# Minibinder design against a TetR C-terminal domain protein

The target is a transcriptional regulator TetR C-terminal Proteobacteria type domain-containing protein from Acidobacteriota, possibly a single domain of it.

Target sequence: MCDHVAGELAGYKSRLQPLMPGRRAVDKERAFFAIFSTMAGAIEIARMLPEPAMREKVLATARDLLLRSF

Starting binder sequence: MKLEKADRIIFEIFLDAGLYALDAEDTDDEIVLKIFEKIVEKIKKYAPDNKKAQELEDLVKKLMKSKKFTKKDAQKLFGKLIDVLIDIKKNN

A model of the two together, with the target as the first chain:
């Protein structure tokens, strides 16, 4: 997700928050921020890497981390 | 503690779409569409009679036949996916 998409995702928060992991609304909101920060960071780091294999490793690492954390 | 099975499937699908499919500037159109095709397969396995999932599948197939796939098309696919996931969660 690029900087442009990040701005639009803030507008999407109300639609996406019910889909987030967690029991309570506050837990879902914390998950939303953690998940989106991690995804955005992983995507930007992957874009900086010249090799496709390393890009995939960065994205897969973020995916695995998020699945284990929530 | 852990998400229920429905919530787990929804979360996994959301991560797959967000990490692998929405970076259209660095991702080949065919790869994005194949990712959505696999996502539709997962949804249909879990919720085989979901009508919104069928609408998503129809859009994926239409775009695979198209000669042009844009960032707007990718955003439309993601929006329809969110609609499907919300529908699955409401009907669980």

All structures here are computed models, and all binding outcomes are predictions drawn from them rather than measurements.

## Design 1: D16N

D16N is predicted to bind much worse than the starting binder. In the binder's first helix, D16 forms a salt bridge with target R63. Asparagine is similar in size and still hydrogen-bonds to R63, but has no charge. Binder Y20 gains contact with target E56, which does not compensate. The charge pairing therefore seems to matter more than the hydrogen bond alone, and the starting binder remains the current lead.

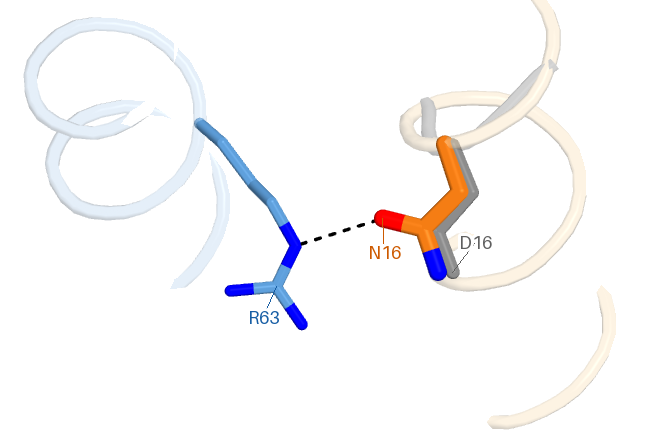
D16N beside target R63, with the old side chain in gray, the new one in orange and target residues in blue. Only one of the repeated predictions is pictured each time, with dashes for its possible hydrogen bonds; the text follows the consensus of the predictions, so the two can differ.

## Design 2: L3I and D23N

Together, L3I and D23N are predicted to be neutral. Binder L3, in helix 1, has no consistent target contact, and isoleucine only grazes target F70. In the loop after that helix, D23N gives up a salt bridge with target R47 for faint contact with I43, R47 and L59. The bridge may be dispensable because binder D26 also pairs with R47, although the two mutations could mask each other. Neither is kept.

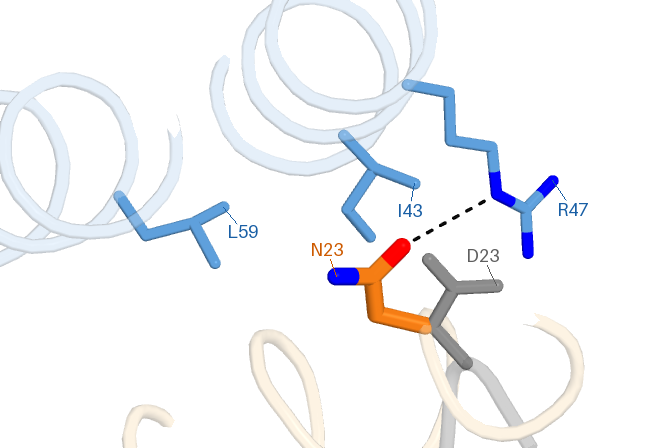
D23N with target I43, R47 and L59.

## Design 3: Q75K

Q75K leaves predicted binding about the same. In binder helix 4, the glutamine lightly touches target E8, and the lysine brushes both E8 and Y12. A lysine could pair with the glutamate, but no salt bridge forms in the model. The current lead is unchanged.

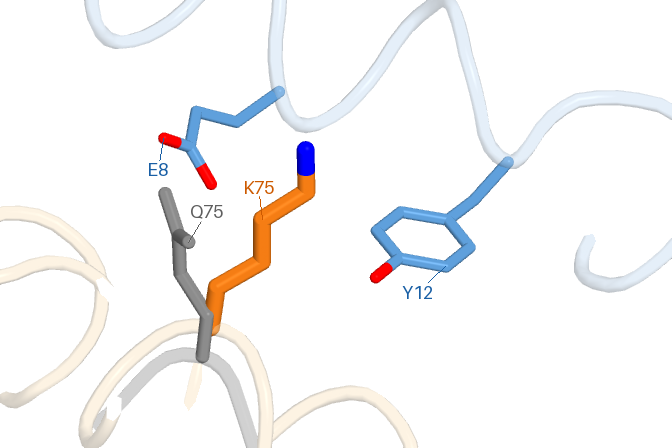
Q75K near target E8 and Y12.

## Design 4: M1S

The calculation favors M1S. This mutation replaces the hydrophobic methionine at the binder's N-terminus with a small polar residue. Neither side chain makes steady contact with the target, so the contacts do not explain the gain. The M1S design becomes the current lead.

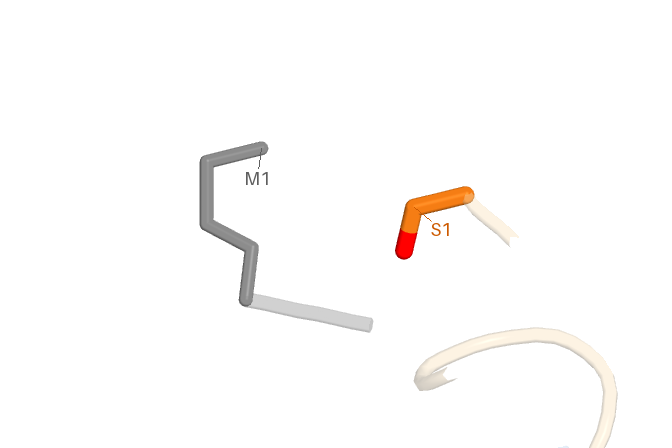
M1S, with the old binder laid onto the new pose and no target residue near enough to draw.

## Design 5: L15W and Y20D

Combining L15W and Y20D is predicted to weaken binding severely. Both sit in binder helix 1, where L15 lies against target L66 and L67, and Y20 against L59 and R63. The tryptophan reaches target M39, L59, A62, R63 and L66 but leaves L67, while the aspartate makes no lasting contact. The binder shifts, and its R8 loses hydrogen bonds to the backbone of target L67 and F70.

Excess bulk at position 15, loss of the ring at position 20, or both could be responsible. The pair is discarded.

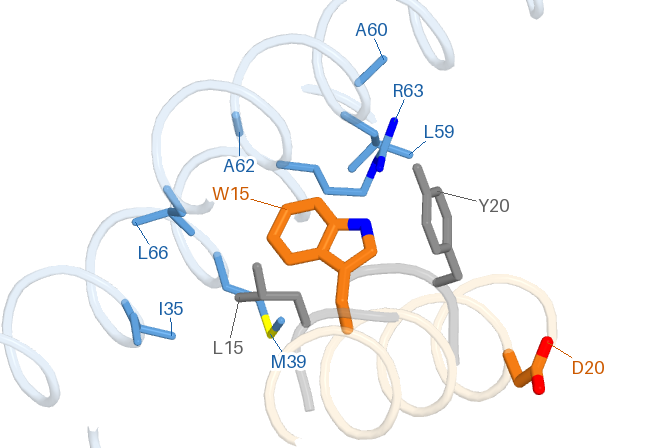
L15W and Y20D with target I35, M39, L59, A60, A62, R63 and L66.

## Design 6: G18W

G18W is predicted to destabilize the complex. The glycine in binder helix 1 only skims target M39 and I43, whereas tryptophan presses against Y12, F36 and M39. Elsewhere, binder D23 gains a backbone hydrogen bond to target R47, but binder I10 and K89 lose their packing on target L19. The large ring may disturb how the rest of the binder sits, at a cost greater than its new contacts repay. G18 stays.

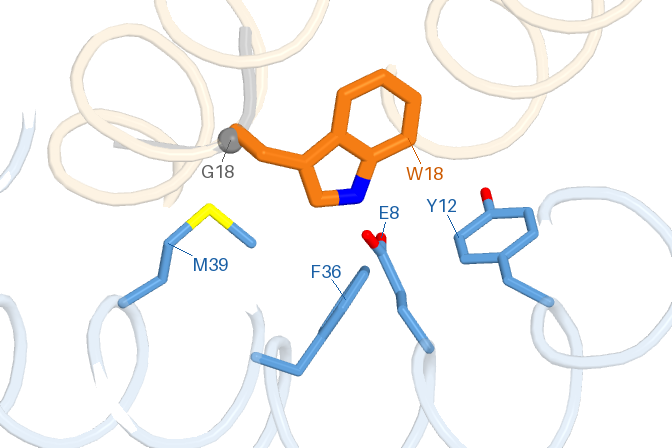
G18W among target E8, Y12, F36 and M39.

## Design 7: L22G

L22G is predicted to strengthen binding. At the end of binder helix 1, the leucine rests on target V5 and L9, and the glycine has no stable contact. Packing of binder I82 on target Y12 and binder K89 on target L19 also disappears.

These losses do not account for an improvement. Glycine allows backbone angles that other residues disfavor and may ease the turn out of the helix, but that is conjecture. L22G joins M1S in the current lead.

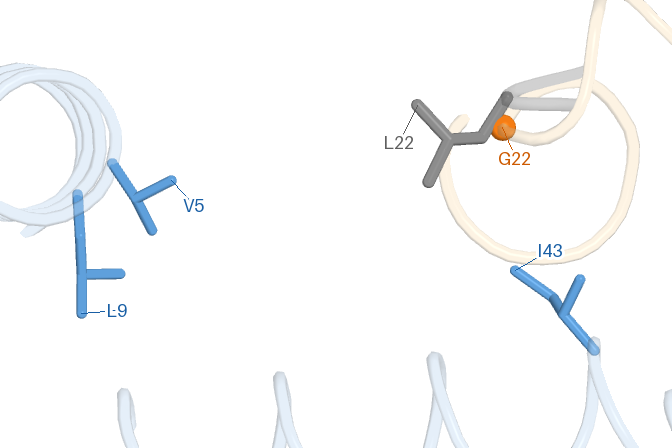
L22G with target V5, L9 and I43.

## Design 8: F11T

The F11T variant is predicted to bind worse. In binder helix 1, F11 nestles into a hydrophobic patch of target P21, I35, L66, L67 and F70. The short, polar threonine only just reaches P21 and I35. The binder settles differently, picking up some packing elsewhere while its Y20 comes away from target L59 and R63. The phenyl ring probably both fills the patch and positions the helix, and F11 is retained.

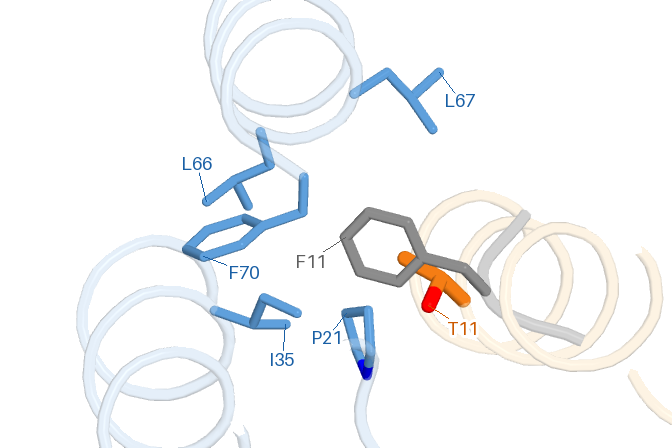
F11T with target P21, I35, L66, L67 and F70.

## Design 9: F14T and A24Y

F14T with A24Y is predicted to be beneficial. In binder helix 1, F14 contacts target L16, M20 and M39, while the smaller threonine sits against F36 instead. In the following loop, A24 has no regular partner, and tyrosine makes glancing contact with target D3 and V5.

Binder L15 now also packs against target R63, binder F78 meets target V5, and the backbones of binder G22 and target V5 form a hydrogen bond. Binder G79 loses a backbone hydrogen bond to target R15, and binder L85 leaves target L19. The helices may seat better overall, but neither mutation can be credited separately. Both enter the current lead.

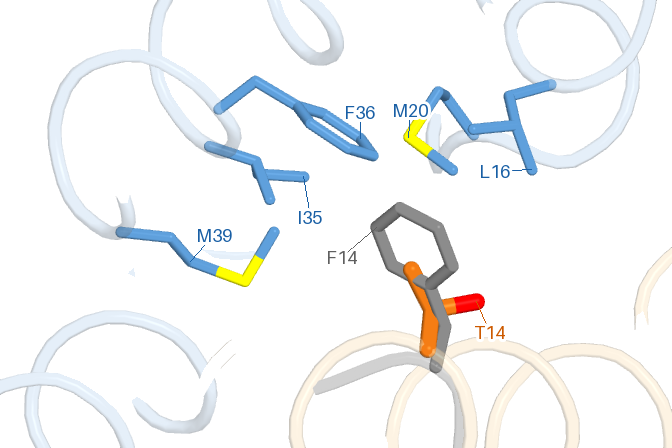
F14T with target L16, M20, I35, F36 and M39.

## Design 10: G79Q

G79Q has a neutral predicted effect. The glycine in binder helix 4 lies at the fringe of target R15, and glutamine adds only a light touch on Y12. Binder G22 and F78 lose their contacts with target V5, while the acidic binder E25 is no longer close to the acidic target D3. These changes may offset one another, or each may count for little. The mutation is not adopted.

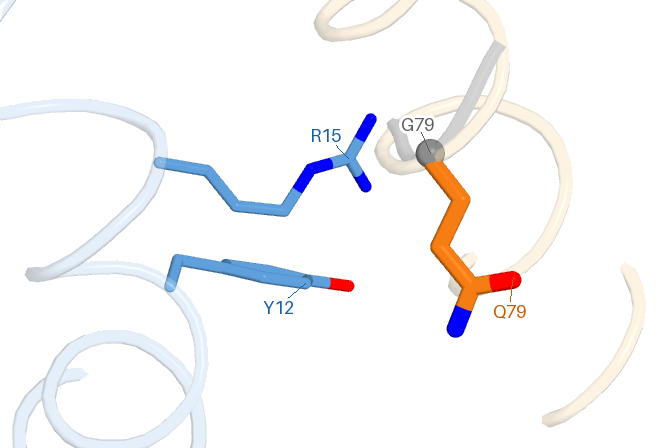
G79Q near target Y12 and R15.

## Design 11: D16S and D26I

The calculation strongly disfavors the combination of D16S and D26I. Serine at binder position 16 loses the salt bridge with target R63 and finds no replacement. In the binder loop, isoleucine at position 26 leans against target R47 where the aspartate formed a salt bridge. Binder G22 and F78 also part from target V5. Removing negative charge opposite both arginines is the likely cause, though this design cannot divide the cost between them. The current lead stands.

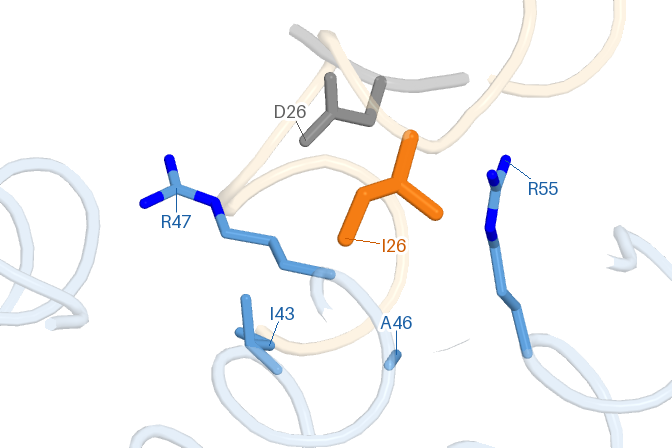
D26I with target I43, A46, R47 and R55, shown with the old binder laid onto the new pose.

## Design 12: D16S

On its own, D16S is predicted to be highly deleterious. The acid that pairs with target R63 is gone, and the calculation cannot place the binder reliably, so no new contacts can be described. D16S is thus enough for a large predicted loss without D26I. Since asparagine also fares badly here, the negative charge appears to be what position 16 needs. D16 stays.

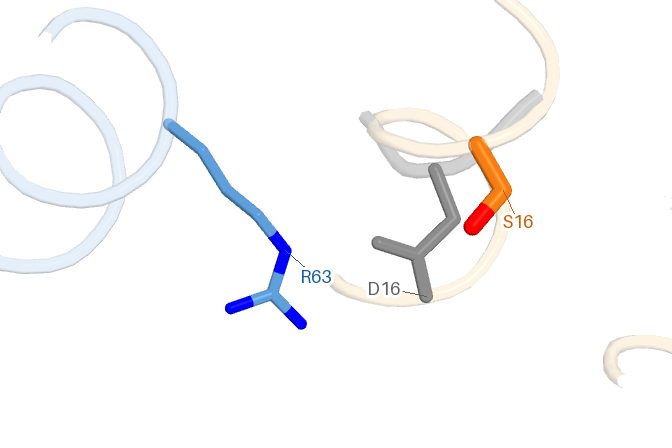
D16S and target R63, with the variant laid onto the earlier design's pose.

## Design 13: I82Q

I82Q is predicted to weaken binding. From binder helix 4, I82 packs against target Y12, R15 and L16. Glutamine stays against R15 and hydrogen-bonds to its backbone, but no longer packs on Y12 or L16. Binder L85 regains target L19, while binder T14 loses target F36 and binder G22 loses its bond to target V5. A polar amide seems a poor exchange for a branched hydrophobic side chain on this surface, and the isoleucine is kept.

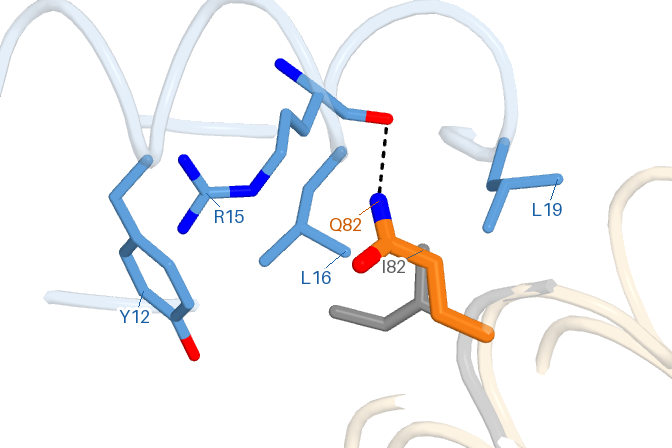
I82Q with target Y12, R15, L16 and L19.

## Design 14: Q75K

Applied to the current lead, Q75K is again predicted to be neutral. Here the binder's glutamine has no persistent contact, and lysine only brushes target E8. As in design 3, no salt bridge forms, suggesting that this position is too peripheral for the charge to help. Q75 remains.

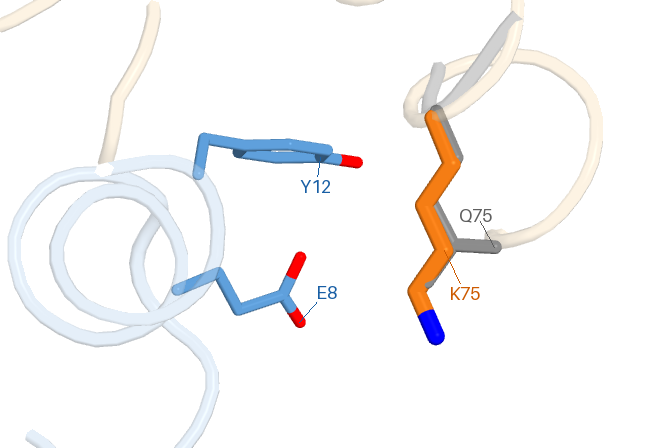
Q75K relative to target E8 and Y12.

## Design 15: L77I

L77I is predicted to bind about as well as the current lead. The mutation exchanges similar hydrophobic side chains in binder helix 4, and neither engages the target. It is not carried forward.

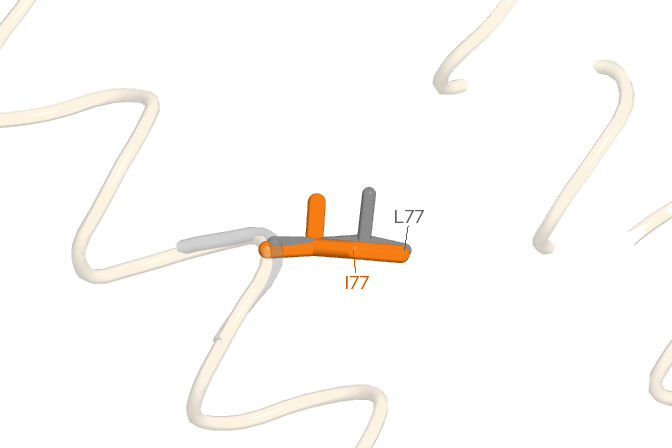
L77I, with no target residue close enough to be shown.

## Design 16: R8M

R8M is predicted to destabilize the complex greatly. In binder helix 1, R8 hydrogen-bonds to the backbone of target L67 and F70, at the target's C-terminal end. With methionine, the model yields no trustworthy placement of the binder. Methionine is also long and flexible, but it lacks the positive charge and hydrogen-bond donors that suit backbone carbonyls at the end of a helix. That loss probably removes an anchor, and R8 is retained.

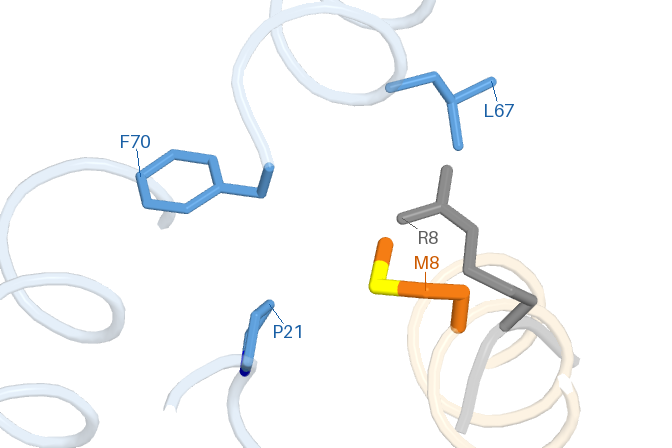
R8M with target P21, L67 and F70, the variant being laid onto the earlier design's pose.

## Design 17: L63H

The calculation is indifferent to L63H. This position lies in binder helix 3, and neither leucine nor histidine holds a contact with the target, consistent with the lack of effect. The current lead does not change.

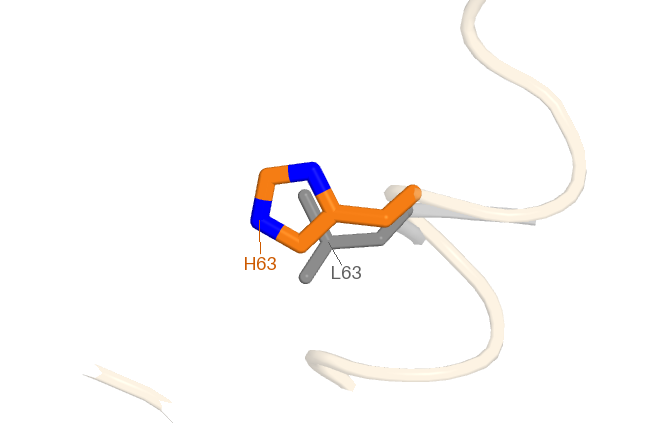
L63H, with no target residue within drawing range.

## Final design

The best design overall is design 9, which carries M1S, F14T, L22G and A24Y. It is predicted to bind much better than the starting binder, and its interface is modeled with confidence.

Final binder sequence: SKLEKADRIIFEITLDAGLYAGDYEDTDDEIVLKIFEKIVEKIKKYAPDNKKAQELEDLVKKLMKSKKFTKKDAQKLFGKLIDVLIDIKKNN

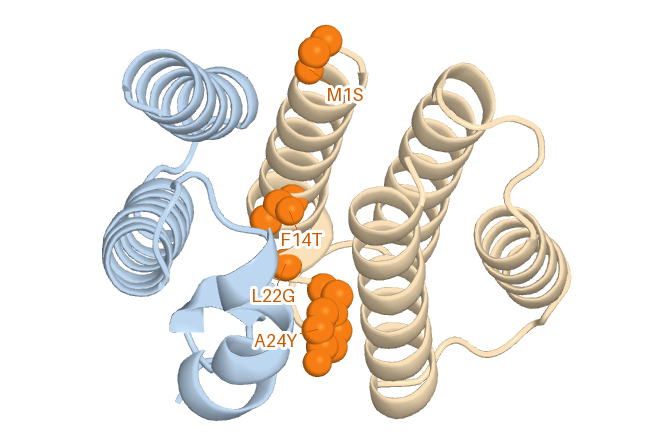
The final complex, with the target in pale blue, the binder in pale orange and side chains that differ from the start as orange spheres.

## What the predictions favor

Binder helix 1 carries the core of the interface, with support from the following loop and helix 4. The clearest preferences are for arginine at binder position 8, bonding to the backbone of target L67 and F70, and aspartate at position 16, pairing with target R63. Uncharged replacements at either position bring large predicted losses.

The predictions also favor hydrophobic side chains at two sites: the aromatic F11 in the patch of target P21, I35, L66, L67 and F70, and the branched I82 against target Y12, R15 and L16. Binder L15 and Y20 pack around target R63 and are best kept, though they are only tested together. Binder D23 and D26 pair with target R47. D23 appears replaceable, while D26 is never changed alone. The salt bridge from binder D83 to target R15 is untested.

Small residues suit other places, with glycine preferred to tryptophan at binder position 18 and to leucine at 22. Threonine at 14 is favored in combination with tyrosine at 24, and serine at 1 helps for no evident reason. The substitutions at 63, 75, 77 and 79 make little predicted difference.

The changes to avoid are neutralizing R8 or D16, making F11 or I82 polar, and adding bulk along helix 1 merely to gain contacts.